Our target is a DUF1330 domain-containing protein: MKGYWIVKVNDLHPDKQKIYKELATETVKKFNGRFLVRGGKNITMEGREFERNVIVEYETFDLAKQAYNSDEYQNAKKILGEDKDRLFAIVEGVE

We start from this minibinder: NEEEEEEEFEKKKEEALDELLELFMELSKDLPLNEEEEKDLIRLFFPLFQKFVKAIEKLSPDEEEELEKIVQKYKKLLEELIKDVKEAQNQ

Co-folded model of the target and the binder:
């Protein structure tokens, strides 16, 4: 079964976000992830609005977990600091 | 109390991370880099940032002087990194 990163974010610090985005891309590549959604057009139908939405597909749920828990990603996340406005989930696909 | 001291010190560590990051952003603005060169610079910076995180992560509240020494050490290393990149561009 595939694994997915499902992320909703508001950019509170654009300069930090630029650095984070590059480093997160390197993590995604390392774990053979594929961006399916990356900040495209979005409409919030219900719930709180987030300006940027990201979906990354990994070959397995465990790989999605490993990517998130990796030293690389966790240190990249520190670039954003405490002042973050995001939802981040790791979910299993149907295939 | 002990819990408050640890929380205060964790905030100082976060401020130290931010301080190094802000220096990187400031120094990077002085370089005339295209988009790919900016990405390469970020990738070059990151190992230094990771080492900095590791160096301060295990410090306790009674090691505040050591935290400051490490901050100054890594700021200097970062300045040297940017200087080397700048010199390579002047080829």
């Amino acid at each position: 079964m595939k694994g997915y990163w499902i992320v909703k974010v508001n950019d509170l610090h654009p300069d930090k976000q630029k650095i984070y985005k590059e480093l997160a891309t390197e993590t995604v590549k390392k774990f053979n992830g594929r961006f399916l959604v990356r900040g495209g057009k979005n409409i919030t139908m219900e719930g709180r609005e987030f300006e940027r939405n990201v979906i990354v597909e990994y070959e397995t749920f465990d790989l999605a977990k490993q990517a998130y828990n990796s030293d690389e990603y966790q240190n990249a996340k520190k670039i954003l600091g405490e002042d973050k406005d995001r939802l981040f989930a790791i979910v299993e696909g149907v295939e | 109390n002990e819990e408050e001291e640890e929380e205060e010190f964790e905030k100082k560590k976060e401020e130290a991370l931010d301080e190094l990051l802000e220096l990187f952003m400031e120094l990077s603005k002085d370089l005339p880099l295209n988009e790919e060169e900016e990405k390469d610079l970020i990738r070059l910076f990151f190992p230094l940032f990771q080492k900095f995180v590791k160096a301060i992560e295990k410090l306790s509240p009674d090691e505040e002087e050591e935290l400051e020494k490490i901050v100054q050490k890594y700021k200097k290393l970062l300045e040297e990194l940017i200087k080397d990149v700048k010199e390579a561009q002047n080829q």

Every structure and outcome here is a computed prediction, not a laboratory measurement.

We begin with F45L/Q50M/V53I. The binder's Phe45 grazes target Ile79, while its Gln50 and Val53 rest on target Asn75 and Lys78. Next to the starting design, this variant is predicted to bind far worse. Met50 and Ile53 add contacts, but binder Phe46 loses target Glu72 and Asn75, so disturbed packing nearby may be the cost. The start remains our working design.

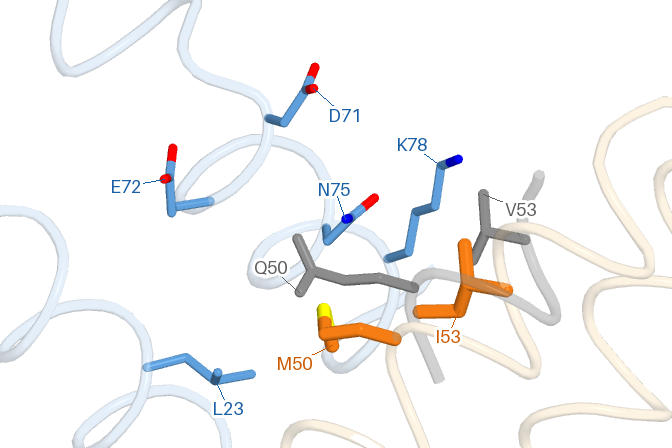
Q50M and V53I, old side chains gray and new ones orange, with target residues including Leu23, Asn75 and Lys78 in blue. The close-ups each come from a single predicted structure, whose polar contacts are dashed; the description keeps to bonds found in a majority of the models.

In E2K/L21V/E22Q, only Leu21 starts with steady contacts, to target Lys16 and Ile79. Here, predicted binding goes up. Val21 keeps target Ile79, Gln22 brushes target Lys16, and Lys2 has no lasting partner. These contacts don't explain the gain. All three substitutions enter the working design.

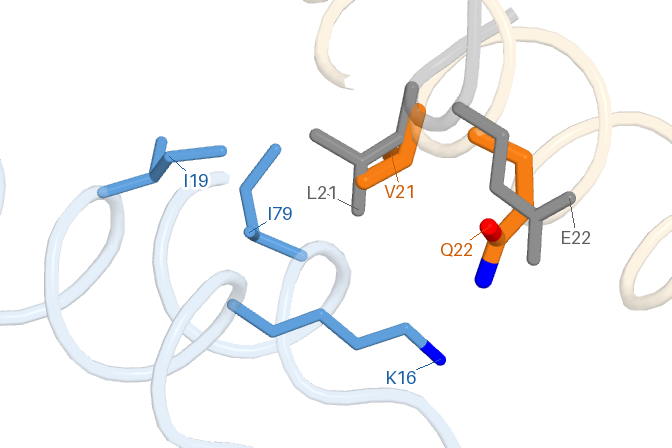
L21V and E22Q near target Lys16, Ile19 and Ile79.

Consider E38D/F46S/F49M. Binder Glu38 pairs with target Lys18, Phe46 nestles among target Leu23, Glu72, Asn75 and Ala76, and Phe49 covers target Lys78 and Ile79. Relative to the working design, predicted affinity is sharply lowered. Asp38 keeps the salt bridge, but Ser46 hardly reaches target Leu23, and Met49 trades target Lys78 for Asn75. Losing the rings probably leaves this surface poorly filled.

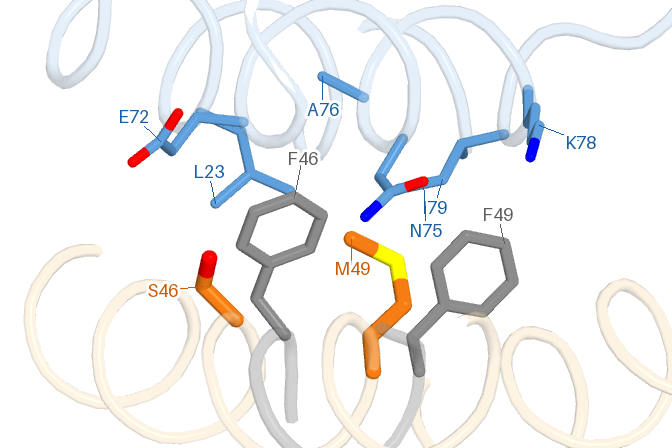
F49M and F46S near target Leu23, Asn75 and Ile79.

V21N/I42V/V53Y alters Val21, on target Ile79; Ile42, on target Ile19, Glu22 and Leu23; and Val53, on target Lys78. Engineered into the working design, it greatly loosens modelled binding. No reliable bound arrangement emerges, so polarity at 21, lost bulk at 42 and crowding at 53 are only possible causes.

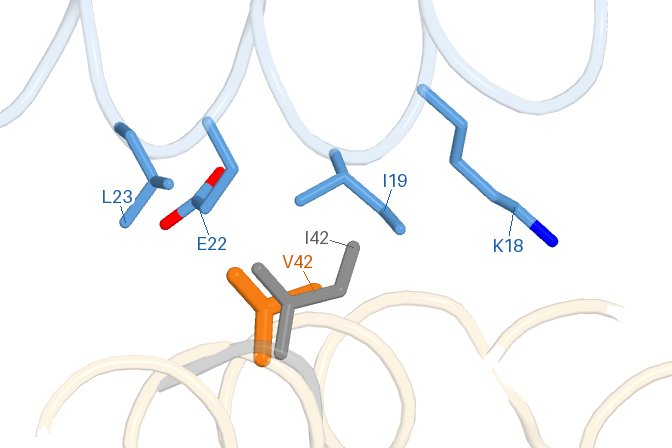
I42V near target Ile19, Glu22 and Leu23.

E14D/F46Y/F49H/Q50M changes both of those binder rings, Gln50 on target Asn75, and Glu14 beside the like-charged target Glu82. Compared with the working design, it is expected to bind far worse. Asp14 disengages, His49 hydrogen-bonds to target Asn75, and Met50 touches target Asp71 and Asn75. Tyr46 loses target Asn75 and Ala76, suggesting that its added hydroxyl fits poorly.

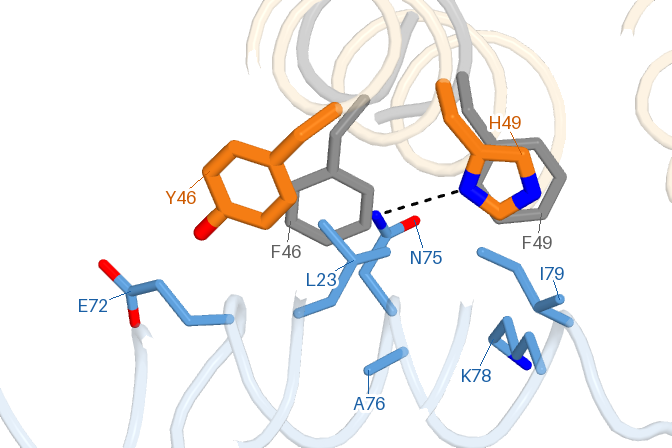
F46Y and F49H near target Leu23, Asn75 and Ala76.

D18E/F24S/F49P/V53L replaces Asp18, paired with target Lys16; Phe24, on target Ile19; and Phe49 and Val53, both on target Lys78. Computed binding goes down steeply. The binder cannot be placed with confidence. Proline may disrupt its second helix, while serine gives up nonpolar surface.

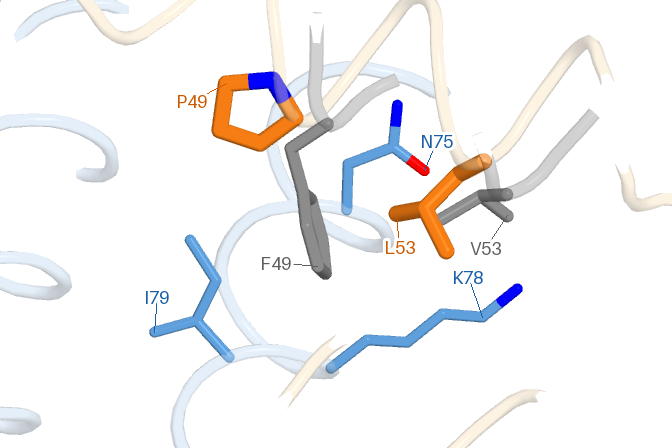
V53L and F49P near target Asn75, Lys78 and Ile79.

Take R43K/F46K/F49L. Binder Arg43 bridges to target Glu22 and Glu26, and the rings span target Leu23 to Ile79. Predicted affinity is much lower than the working design's. Lys43 preserves the bridges, but Lys46 retains only target Leu23, and Leu49 only target Ile79. Charge pairing apparently cannot make up for broad aromatic packing.

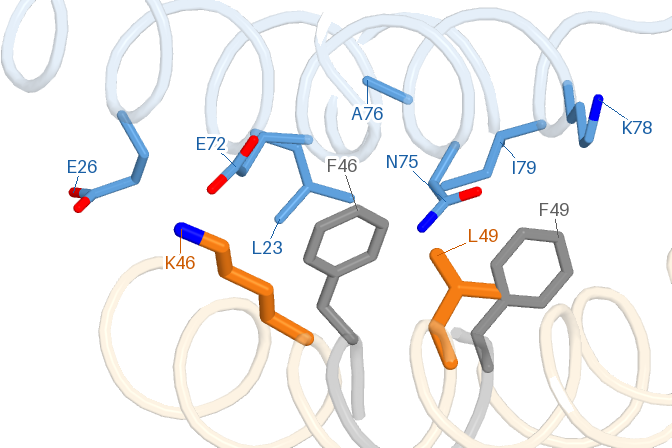
F46K and F49L near target Leu23, Asn75 and Ile79.

E38R/K39N/R43M/F49E changes the binder's partners for target Lys18, Glu22 and Glu26, plus the ring on target Lys78 and Ile79. Built into the working design, it loosens predicted binding severely. There is no dependable complex to inspect. Plausibly, target Lys18 repels Arg38, and Glu49 is costly to bury.

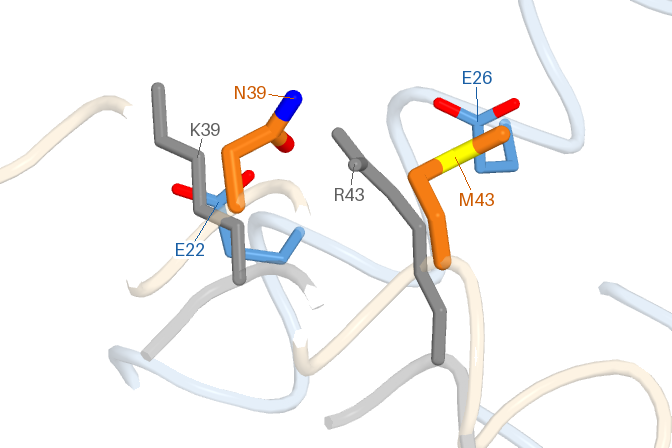
R43M and K39N near target Glu22 and Glu26.

In F9M/M25I/D30Q/V53I, Met25 lies against target Asp15, Lys16 and Ile19, Val53 touches target Lys78, and the others lack steady contacts. Next to the working design, this variant is predicted to bind better. Ile25 keeps target Asp15 and Ile19, Ile53 adds target Asn75, and Met9 and Gln30 stay uninvolved. Binder Lys29 gains a salt bridge to target Asp15, and binder Gln50 a hydrogen bond to target Asn75. The isoleucines may seat the helices more snugly, though no substitution can be credited alone. We carry all four forward.

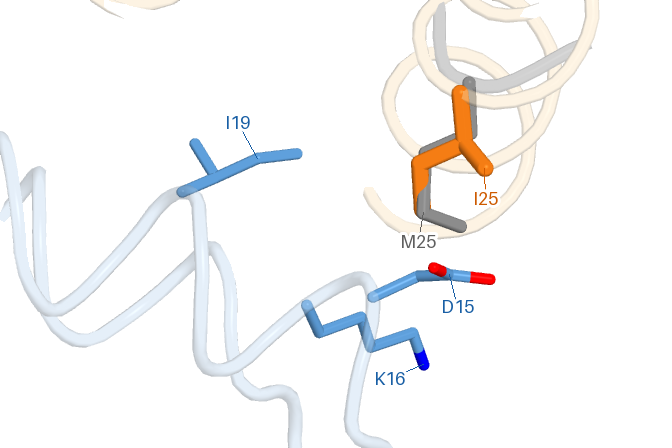
M25I near target Asp15, Lys16 and Ile19.

I42K/F46K/Q50M replaces Ile42 and Phe46, which share target Leu23, and Gln50, hydrogen-bonded to target Asn75. Modelled binding falls a long way. Lys42 leaves target Leu23 and Met50 loses the hydrogen bond. Lys46 finds target Glu26, but that salt bridge probably cannot repay putting charges on a nonpolar patch.

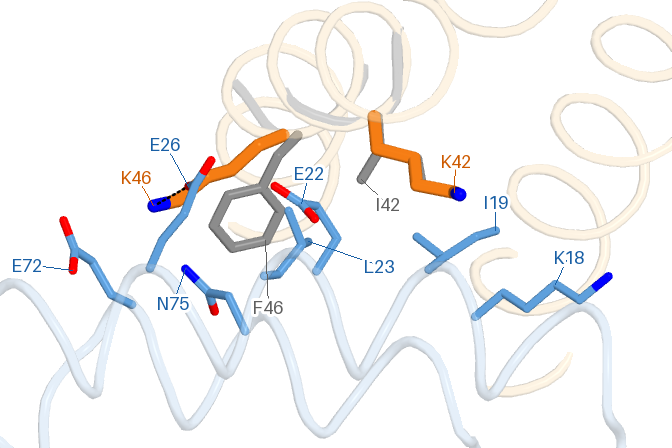
I42K and F46K near target Ile19, Leu23 and Glu26.

Now consider E14D/R43M/F46L. Glu14 touches target Glu82, Arg43 pairs with target Glu22 and Glu26, and Phe46 reaches from target Leu23 to Ala76. Expected affinity is greatly lowered. Asp14 still faces a like charge, Met43 merely rests on target Glu26, and Leu46 holds only target Leu23. Being hydrophobic may not suffice at 46.

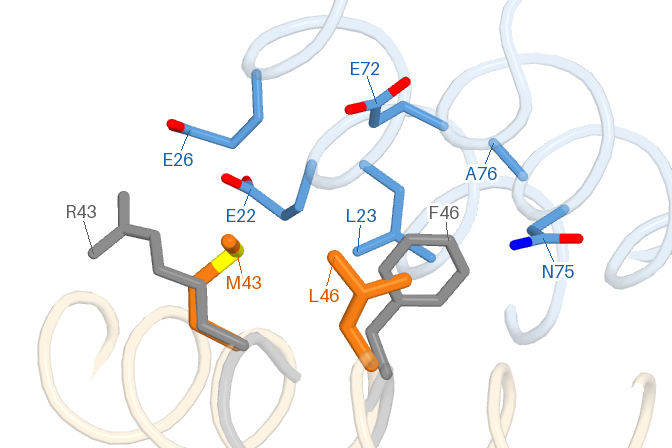
F46L and R43M near target Glu22, Leu23 and Glu26.

K29R/I42K/F49E/I53Q changes the partner of target Asp15 and nonpolar side chains covering target Ile19, Leu23, Lys78 and Ile79. Introduced into the working design, it drastically weakens predicted binding. Its placement is uncertain, but making so much of the contact face polar is a likely cause.

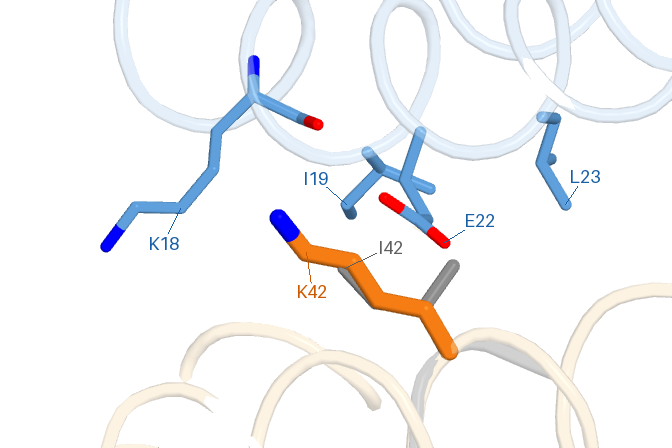
I42K, laid onto the earlier design's pose, near target Ile19, Glu22 and Leu23.

With K29L/I42L/I53P, we revisit Lys29, paired with target Asp15; Ile42, on target Ile19, Glu22 and Leu23; and Ile53, on target Asn75 and Lys78. Beside the working design, this variant is computed to bind far worse. No trustworthy arrangement appears. Proline is the chief suspect, since it interrupts helical hydrogen bonding.

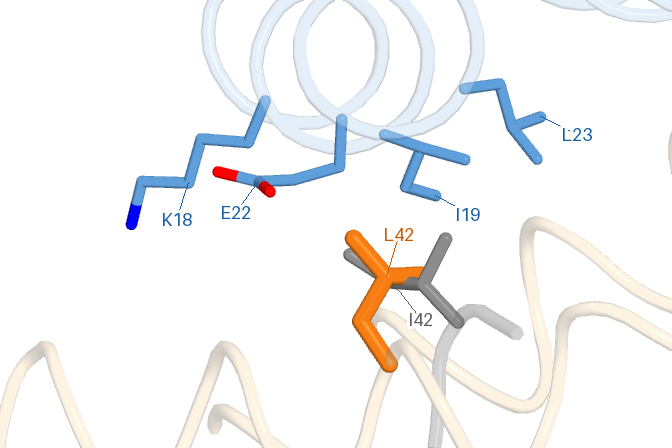
I42L near target Lys18, Ile19, Glu22 and Leu23.

In V21L/I25Y/F45A/F46A, Val21 meets target Ile79, which Phe45 skims; Ile25 covers target Asp15 and Ile19; and Phe46 sits between target Leu23 and Ala76. Predicted binding drops sharply. The binder shifts: Leu21 gains contacts, Tyr25 loses target Ile19, Ala45 scarcely reaches it, and Ala46 touches only target Glu22 and Leu23. The movement may reflect space vacated by the rings.

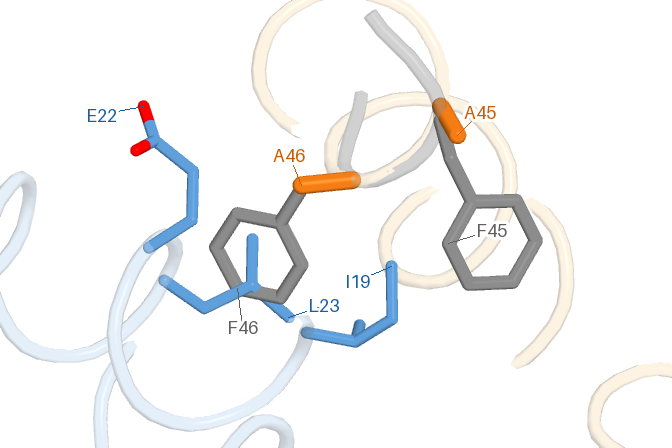
F46A and F45A near target Ile19, Glu22 and Leu23, with the old binder laid onto the new pose.

Take K12L/L48I/F49M, where only Phe49 has steady contacts, with target Lys78 and Ile79. Relative to the working design, modelled affinity is lowered. Leu12 and Ile48 remain unengaged, Met49 keeps only target Ile79, and binder Gln50 loses its hydrogen bond. This points toward a large ring at 49, although the other substitutions could act indirectly.

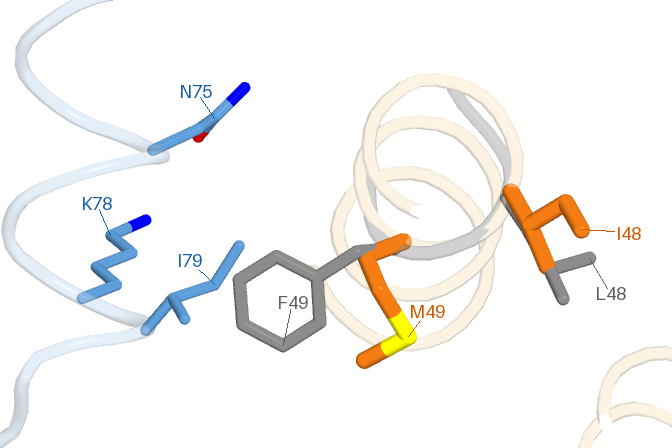
F49M and L48I near target Asn75, Lys78 and Ile79.

E14A/L17F/F46L/F49E alters Glu14, on target Glu82; Leu17, on target Lys78; and the rings over target Leu23 and Ile79. In the working design, it greatly loosens expected binding. Ala14 loses contact, Phe17 adds target Ile79, Leu46 keeps only target Leu23, and Glu49 lies on target Asn75 and Ile79. A ring at 17 seemingly cannot replace those removed.

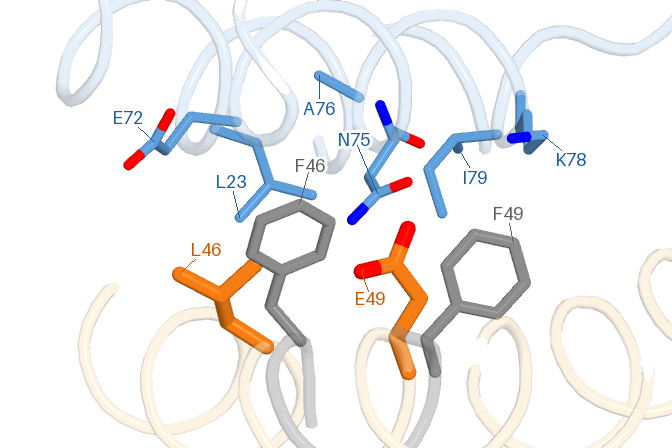
F49E and F46L near target Leu23, Asn75 and Ile79.

E14I/I42L/F49W changes Glu14, on target Glu82; Ile42, on target Ile19, Glu22 and Leu23; and Phe49, on target Lys78 and Ile79. Next to the working design, it is predicted to bind about equally well. Ile14 touches target Glu82 without like-charge repulsion, and Trp49 keeps the packing while hydrogen-bonding to the backbone of target Asn75. However, Leu42 loses target Leu23, and binder Arg43 its salt bridges. Gains and losses may cancel, and the working design stays.

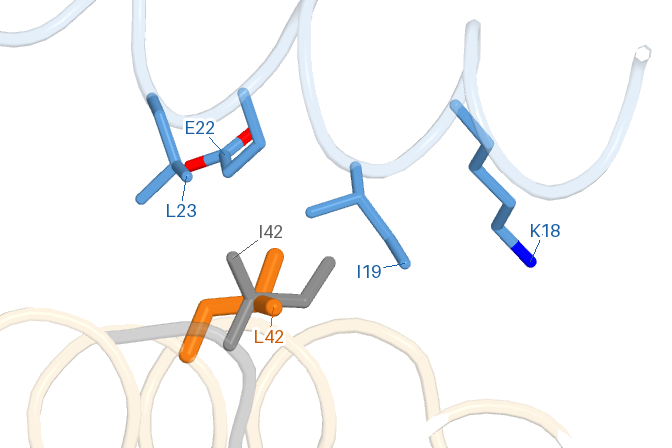
I42L near target Ile19, Glu22 and Leu23.

The best design overall therefore combines E2K/L21V/E22Q with F9M/M25I/D30Q/V53I. Its interface is confidently modelled, and it is predicted to bind better than the start: NKEEEEEEMEKKKEEALDELVQLFIELSKQLPLNEEEEKDLIRLFFPLFQKFIKAIEKLSPDEEEELEKIVQKYKKLLEELIKDVKEAQNQ

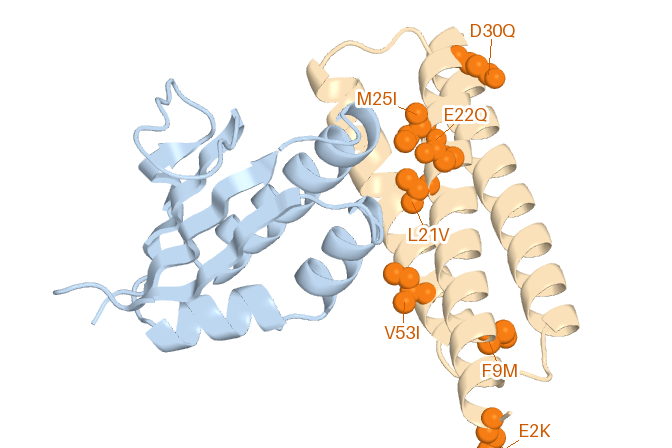
The final complex, target pale blue and binder pale orange, with side chains that differ from the start as orange spheres.

So what does this target want? The predictions favor a nonpolar center on the binder's second helix: phenylalanine at 46 between target Leu23 and Ala76, phenylalanine or perhaps tryptophan at 49 over target Lys78 and Ile79, isoleucine or perhaps leucine at 42, and isoleucine or valine at 53. From the first helix, binder Val21, Phe24 and Ile25 extend that cover across target Ile79 and Ile19.

Around the center, the favored design pairs binder Asp18, Lys29 and Glu38 with target Lys16, Asp15 and Lys18, binder Arg43 with target Glu22 and Glu26, and binder Gln50 with target Asn75, though the Arg43 bridges appear replaceable. Because substitutions always came in groups, each preference is an inference. With that caution, the predictions argue against replacing Phe46, shrinking the side chain at 49, putting charge at 42, 46 or 49, or placing proline in the binder's second helix.